# Substitutions in a minibinder against a MarR family regulator

The target was a DNA-binding MarR family transcriptional regulator from Actinomycetes.

Target sequence: MKPIGYWLNRTDKALTHCMNDMLEGFGLTRTAWQVLNVIRDTPESTDADVLSVLASNADTSTLIAAIDTVLAEGWVARPAPERLALTPGGRQQLADVAGRVEAFRSLSTTGISPDEYRTAVFVLERMTHNLETPRQHETAVRPTQQNAPVEGPAGLMDRYQGHQQIHRTA

Starting binder: SHSELFSEEQKKKFREVVKLIIKMAVIENYGNSEENKKKFKKFEKEAFEIMKTFSDKQVDLLFEHYEKKQGKSSEEQLEAADKLIN

Computed backbone of the complex, before any changes:
Amino acid sequence: MKPIGYWLNRTDKALTHCMNDMLEGFGLTRTAWQVLNVIRDTPESTDADVLSVLASNADTSTLIAAIDTVLAEGWVARPAPERLALTPGGRQQLADVAGRVEAFRSLSTTGISPDEYRTAVFVLERMTHNLETPRQHETAVRPTQQNAPVEGPAGLMDRYQGHQQIHRTA
Amino acid sequence: SHSELFSEEQKKKFREVVKLIIKMAVIENYGNSEENKKKFKKFEKEAFEIMKTFSDKQVDLLFEHYEKKQGKSSEEQLEAADKLIN
């Protein structure tokens, strides 16, 4: 049985290749696709918002070029000088891309149960945490079930400061 | 609508908190750097500071809004927030 690192590398390369081929059919690079997703999801998005969110994903010049491309090709327009918004056509095309990505995801997991897939993802997430947090052995007080995100963002801000404890002085 | 529960200034702050929560979710979905973790904490702190100015009822409405609308588009989340406070 080959070690997990062997399969991680091969799977990542296969996923990347297939994803890039699919995106190329829409005239998109992966960076452009990420830019479109951030614009779609960010309220009143600006160029600065996109650059900030994706700063670790690509260098600034690549991100600026991707923004320029999606503007020039009509995916995005500027409702105001620093604002970015999907055009109606861009929104429809991005939904079509999402449908193709979902279809690819389904094909890539053929013969794999939802439970198997979830377990694999959870194992990889935990391994990543162990590798990125070298002192977790002595301070790891969180049970495995608590590692499952309750509801993002940050456990809805830790159930707002202990569930309004400040407002209930007994 | 719960317009009478919010002053005009509080309506602006409620909308701002909803935007901050959406921005934190965007970071979780697309960002994974130490820089993005710092920005997440910055947005979280800003949201805490606004929420401290809200009554218990206003906070309950924010939680209910989040539970019903998380995962929807940013436009849908903001439109629902606007209907809630206006």
């Amino acid at each position: 049985m080959k070690p997990i690192g062997y399969w991680l590398n091969r799977t990542d390369k296969a996923l990347t290749h297939c994803m890039n081929d699919m995106l190329e059919g829409f005239g998109l690079t992966r960076t452009a696709w990420q830019v479109l997703n951030v614009i779609r999801d960010t309220p009143e998005s600006t160029d600065a918002d996109v650059l900030s969110v994706l700063a670790s994903n690509a260098d600034t010049s690549t991100l600026i070029a991707a923004i320029d491309t999606v503007l020039a090709e009509g995916w995005v327009a500027r409702p105001a000088p620093e604002r970015l918004a999907l055009t109606p056509g861009g929104r429809q095309q991005l939904a079509d891309v999402a449908g193709r990505v979902e279809a690819f995801r389904s094909l890539s997991t053929t013969g794999i149960s939802p439970d198997e897939y979830r377990t694999a993802v959870f194992v990889l997430e935990r391994m990543t945490h162990n590798l990125e947090t070298p002192r977790q052995h002595e301070t790891a007080v969180r049970p495995t079930q608590q590692n499952a995100p309750v509801e993002g963002p940050a456990g809805l801000m830790d159930r707002y400061q202990g569930h309004q404890q400040i407002h209930r002085t007994a | 609508s719960h317009s009478e529960l919010f002053s005009e200034e509080q309506k602006k702050k409620f909308r701002e908190v909803v935007k901050l929560i959406i921005k934190m979710a965007v970071i979780e979905n697309y960002g994974n750097s130490e820089e993005n973790k710092k920005k997440f904490k910055k947005f979280e702190k800003e949201a805490f500071e606004i929420m401290k100015t809200f009554s218990d009822k206003q906070v309950d409405l924010l939680f209910e809004h989040y539970e019903k609308k998380q995962g929807k588009s940013s436009e849908e989340q903001l439109e629902a927030a606007d209907k809630l406070i206006n």

All structures and binding effects described here were computed, not measured.

## M51E

In the binder's second helix, Met51 lay against target Met157 and Tyr160, its backbone hydrogen-bonded to the tyrosine. With glutamate swapped in, predicted binding ended up stronger, and this variant became the running best.

Glu51 only grazed target Leu156, but the binder shifted, giving up contacts with target Pro153 and bringing its own Ile21 and Tyr66 onto Tyr160. The gain may have come from that repositioning.

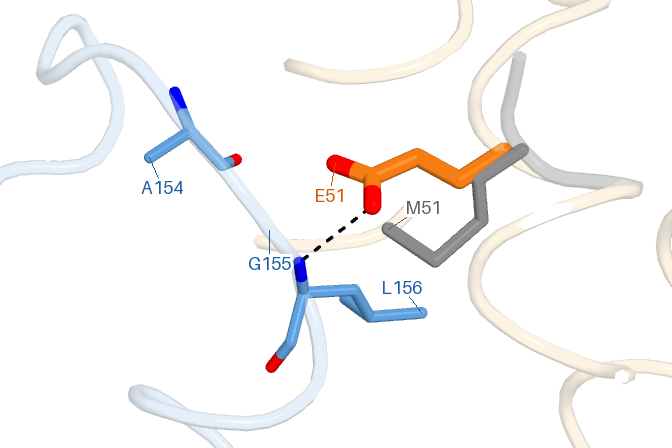
M51E near target Leu156, with the old side chain in gray (overlaid on the new pose), the new one in orange and target residues in blue. Each close-up shows one of several predicted models, with close polar atoms joined by dashes; some don't hold up in repeat predictions, and the text doesn't count them.

## S74G

Binder Ser74, at the start of the fourth helix, hydrogen-bonded to the backbone of target Arg40. The computed consequence of S74G was that binding held, and the running best kept its serine.

Gly74 merely brushed target Arg40, Asp41 and Pro43. New contacts in a shifted pose, including a salt bridge from binder Arg15 to target Glu44, may have offset the lost bond.

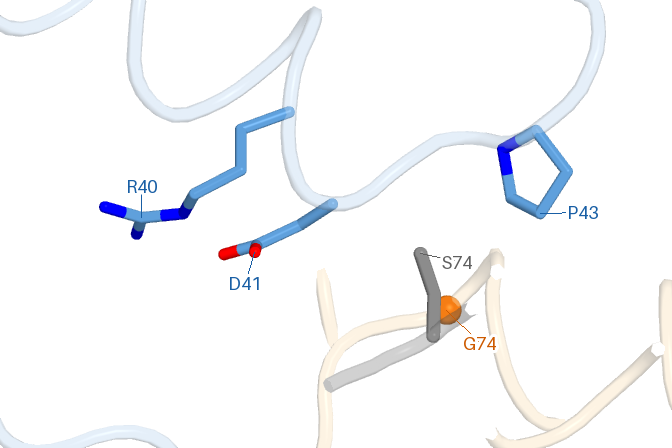
S74G beside target Arg40, Asp41 and Pro43.

## E51M and S73P

Binder Glu51 skimmed target Leu156, while Ser73, in a binder loop, had no lasting target contact. Applied to the running best, E51M and S73P strongly disfavored predicted binding and were dropped.

The variant could not be placed reliably on the target. Restoring methionine presumably undid the earlier gain, but the two effects could not be separated here.

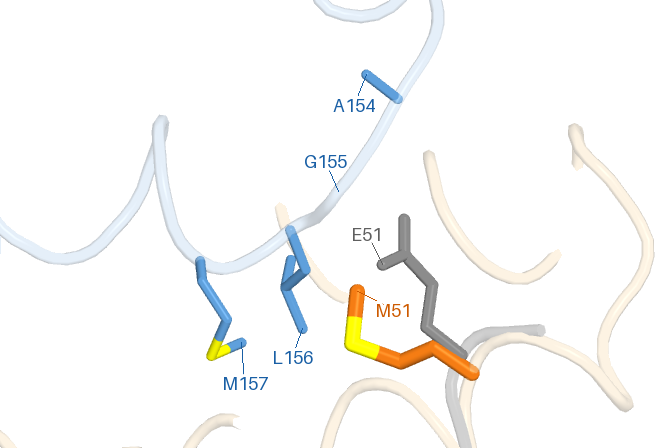
E51M overlaid on the earlier pose, near target Leu156 and Met157.

## V26I and G71Y

Val26, in the binder's first helix, rested on target Asp41 and Val53; binder Gly71 was a loop residue without a regular partner. For the variant with V26I and G71Y, the modelled interface bound far worse, and neither was kept.

No dependable pose emerged. Isoleucine may have crowded a snug site, or tyrosine may have restricted the loop.

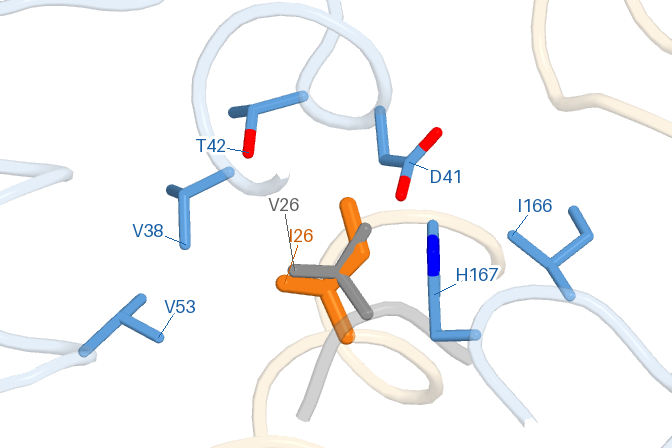
V26I among target Val38, Asp41, Thr42 and Val53.

## S73P

Binder Ser73, which made no consistent target contact, was next changed alone. With proline swapped in, the binder ended up far weaker in the prediction, and the running best stood.

The pose was uncertain, leaving no contacts to interpret. Proline restricts backbone angles, which this loop perhaps could not accommodate as it was.

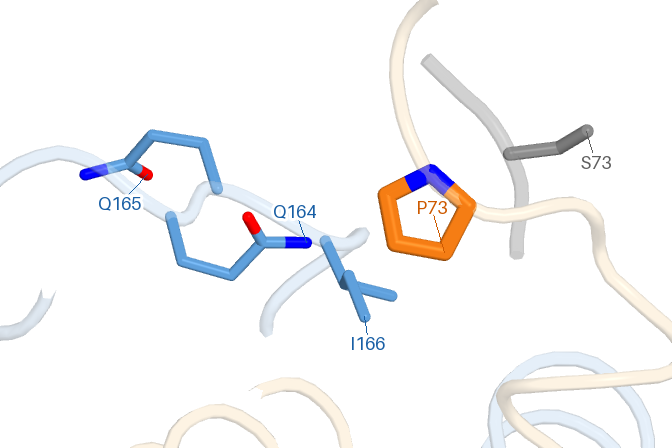
S73P overlaid on the earlier pose, near target Gln164, Gln165 and Ile166.

## S73P and S74G

Of these two binder serines, only Ser74 held the target, through the Arg40 backbone. The predicted consequence of combining S73P and S74G was improved binding, and both entered the running best.

The binder moved, setting Pro73 against target Arg40 while Gly74 bonded to that residue backbone to backbone. Binder Glu75 also reached target Pro43. Neither substitution had helped alone, so glycine probably supplied the freedom needed to seat the rigid proline.

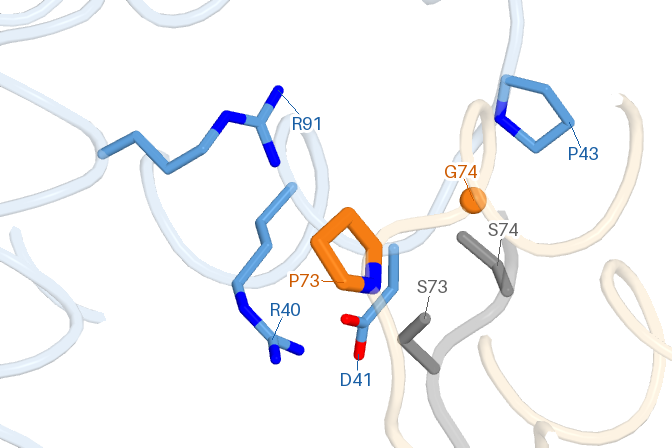
S73P and S74G with target Arg40, Asp41, Pro43 and Arg91.

## G74P

Binder Gly74 now shared a main-chain hydrogen bond with target Arg40. Applied to the running best, G74P disfavored computed binding and was set aside.

Pro74 lay against target Arg40, Asp41 and Pro43, but the bond disappeared and binder Pro73 came off Arg40. Proline has neither an amide hydrogen nor glycine's flexibility, and either lack could have mattered.

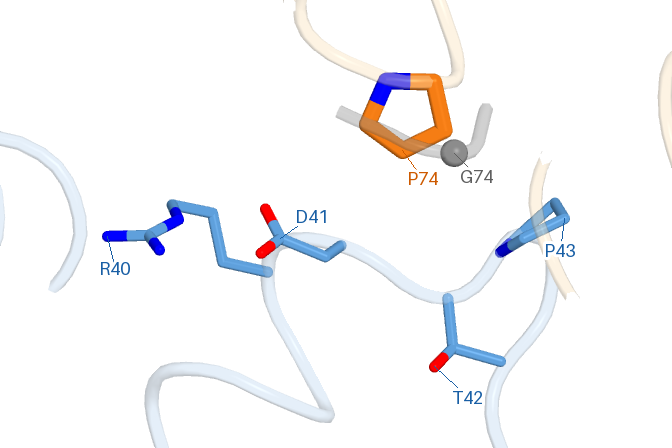
G74P beside target Arg40, Asp41, Thr42 and Pro43.

## F48M

Phe48, in the binder's second helix, leaned on target Gly152 and Pro153. For the F48M variant, the interface was predicted to bind about the same, so phenylalanine stayed.

In an altered pose, Met48 met target Leu156 instead, apparently trading one nonpolar contact for a comparable one.

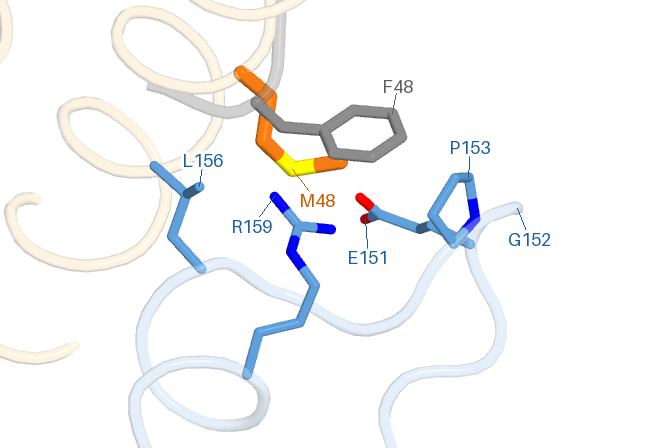
F48M near target Gly152, Pro153 and Leu156.

## G74N

Binder Gly74 still had its backbone bond to target Arg40. Swapping in asparagine left a binder expected to be much weaker, and glycine was retained.

Asn74 bonded to the backbone of target Asp41 and touched Pro43, but the binder shifted, and its Pro73 and Glu75 lost their packing. As with serine and proline, a side chain here seemed to fit poorly beside Pro73.

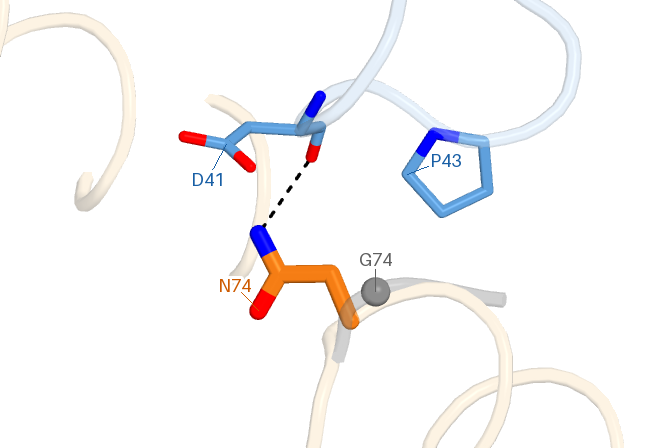
G74N by target Asp41 and Pro43, with the old binder overlaid on the new pose.

## F63V

Phe63, in the binder's third helix, sat against target Tyr160. F63V had little consequence in the model: binding held, and the running best was unchanged.

Val63 made only glancing contact with target Leu156 and Arg159. A new hydrogen bond from binder Tyr66 to target Gln164 may have compensated for the missing ring.

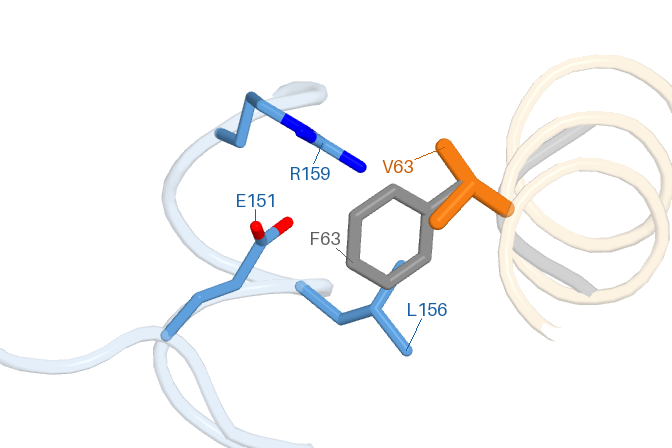
F63V near target Leu156 and Arg159, with the old binder overlaid on the new pose.

## V26W and A47S

Binder Val26 nestled against target Asp41 and Val53, whereas binder Ala47 scarcely reached target Leu156. Applied to the running best, V26W and A47S heavily disfavored modelled binding and were discarded.

No trustworthy pose resulted. Both variants that enlarged Val26 fared badly, suggesting limited room, although each carried a second substitution that could have been responsible.

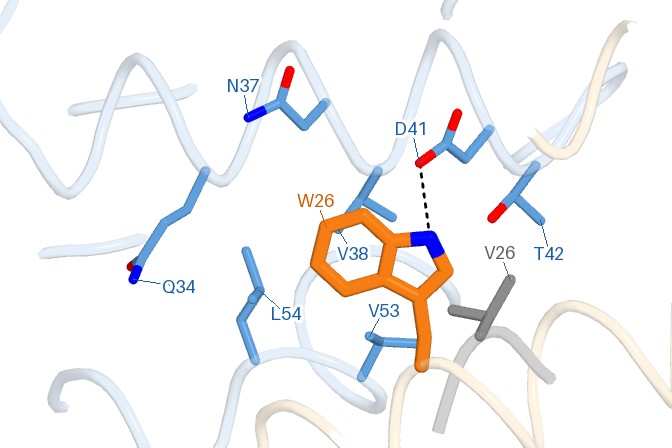
V26W among target Asn37, Val38, Asp41 and Val53.

## S33G

Ser33, in the loop after the binder's first helix, made a backbone hydrogen bond to target Ser56. For the S33G variant, the interface was computed to bind better, making it the running best.

Gly33 hardly touched Ser56, but binder Asn32 gained bonds to target Ser56 and Asn57, while binder Asn36 lost one to target Ser52. Glycine likely let the loop present Asn32 more favorably.

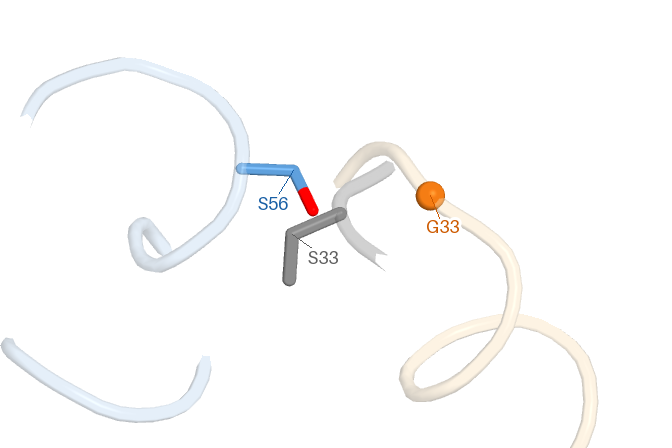
S33G beside target Ser56.

## E51D

By now, binder Glu51 hydrogen-bonded to target Tyr160. With the shorter aspartate swapped in, predicted binding ended up far weaker, so glutamate remained.

Asp51 kept that bond and added packing and a salt bridge with target Arg159. However, the pose changed, and binder Gly71, Pro73 and Gly74 all lost hold of target Arg40. That loss probably outweighed the local gains.

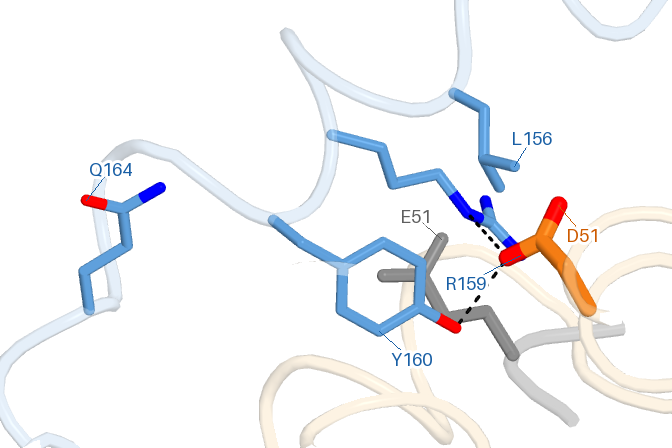
E51D with target Leu156, Arg159 and Tyr160.

## N29W

Asn29, in the binder's first helix, lightly touched target Asp41. The modelled consequence of N29W was poorer binding, and it was not carried forward.

Trp29 lay across target Glu151, Gly152 and Pro153. These added contacts did not explain the decline.

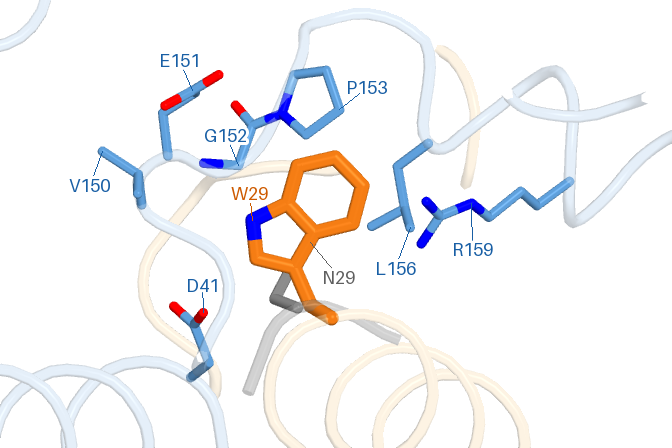
N29W near target Asp41, Glu151, Gly152 and Pro153.

## E51L and E75L

Binder Glu51 bonded to target Tyr160, and binder Glu75 touched target Pro43 while bonding to the Glu44 backbone. Applied to the running best, the two leucines disfavored predicted binding and were not kept.

Leu51 contacted Tyr160 through packing and a backbone bond, and Leu75 stayed on Pro43 but lost Glu44. Binder Ile21 and Gly71 also lost contacts as the pose moved. Leucine side chains cannot hydrogen-bond, a plausible cost at either position.

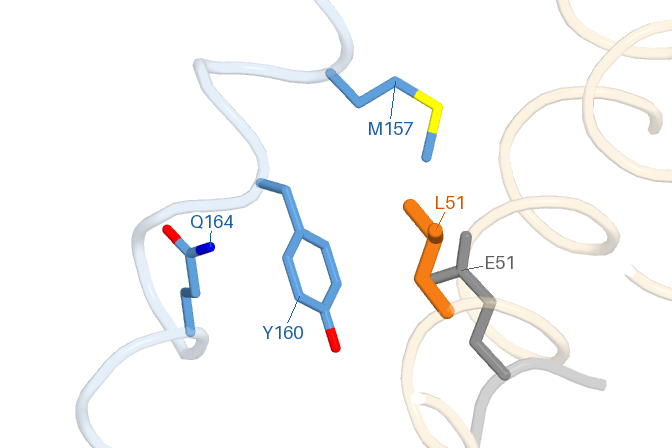
E51L near target Met157, Tyr160 and Gln164.

## The final design

The overall best carried S33G, M51E, S73P and S74G. It was predicted to bind far better than the start, with a confidently modelled interface.

Final binder: SHSELFSEEQKKKFREVVKLIIKMAVIENYGNGEENKKKFKKFEKEAFEIEKTFSDKQVDLLFEHYEKKQGKPGEEQLEAADKLIN

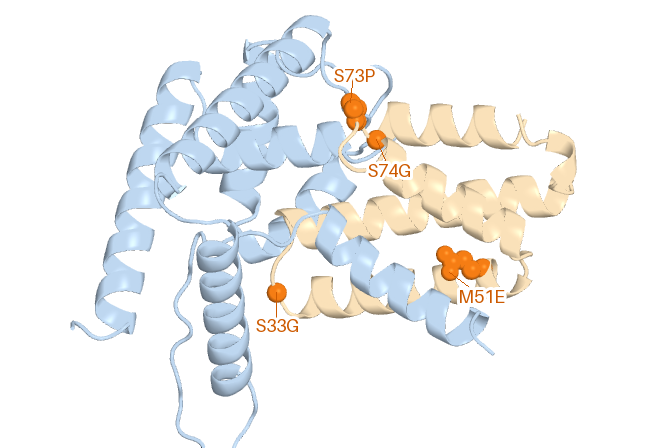
The final complex, with the target in pale blue, the binder in pale orange and side chains that differ from the start as orange spheres.

## What this target wants from a binder

The predictions favored a binder that held target Arg40 through the backbones of Gly71 and Gly74 and the ring of Pro73, with that proline helping only alongside Gly74. Nearby, binder Ile22, Glu75 and Leu78 covered target Pro43.

Binder Val26 and Tyr30 supplied compact and aromatic packing around target Asp41. A flexible Gly33 was preferred in the following loop, where binder Asn32 bonded to target Ser56 and Asn57. At target Tyr160, the models favored glutamate at binder position 51, accompanied by nonpolar Ile21 and Phe63, though F63V and F48M were each tolerated.

The predictions argued against aspartate or methionine at binder position 51, tryptophan at 29, replacing Gly74 beside Pro73 and, less certainly, extra bulk at 26 or leucine at 51 and 75. Extra local contacts did not improve computed binding when they came with a looser hold on target Arg40.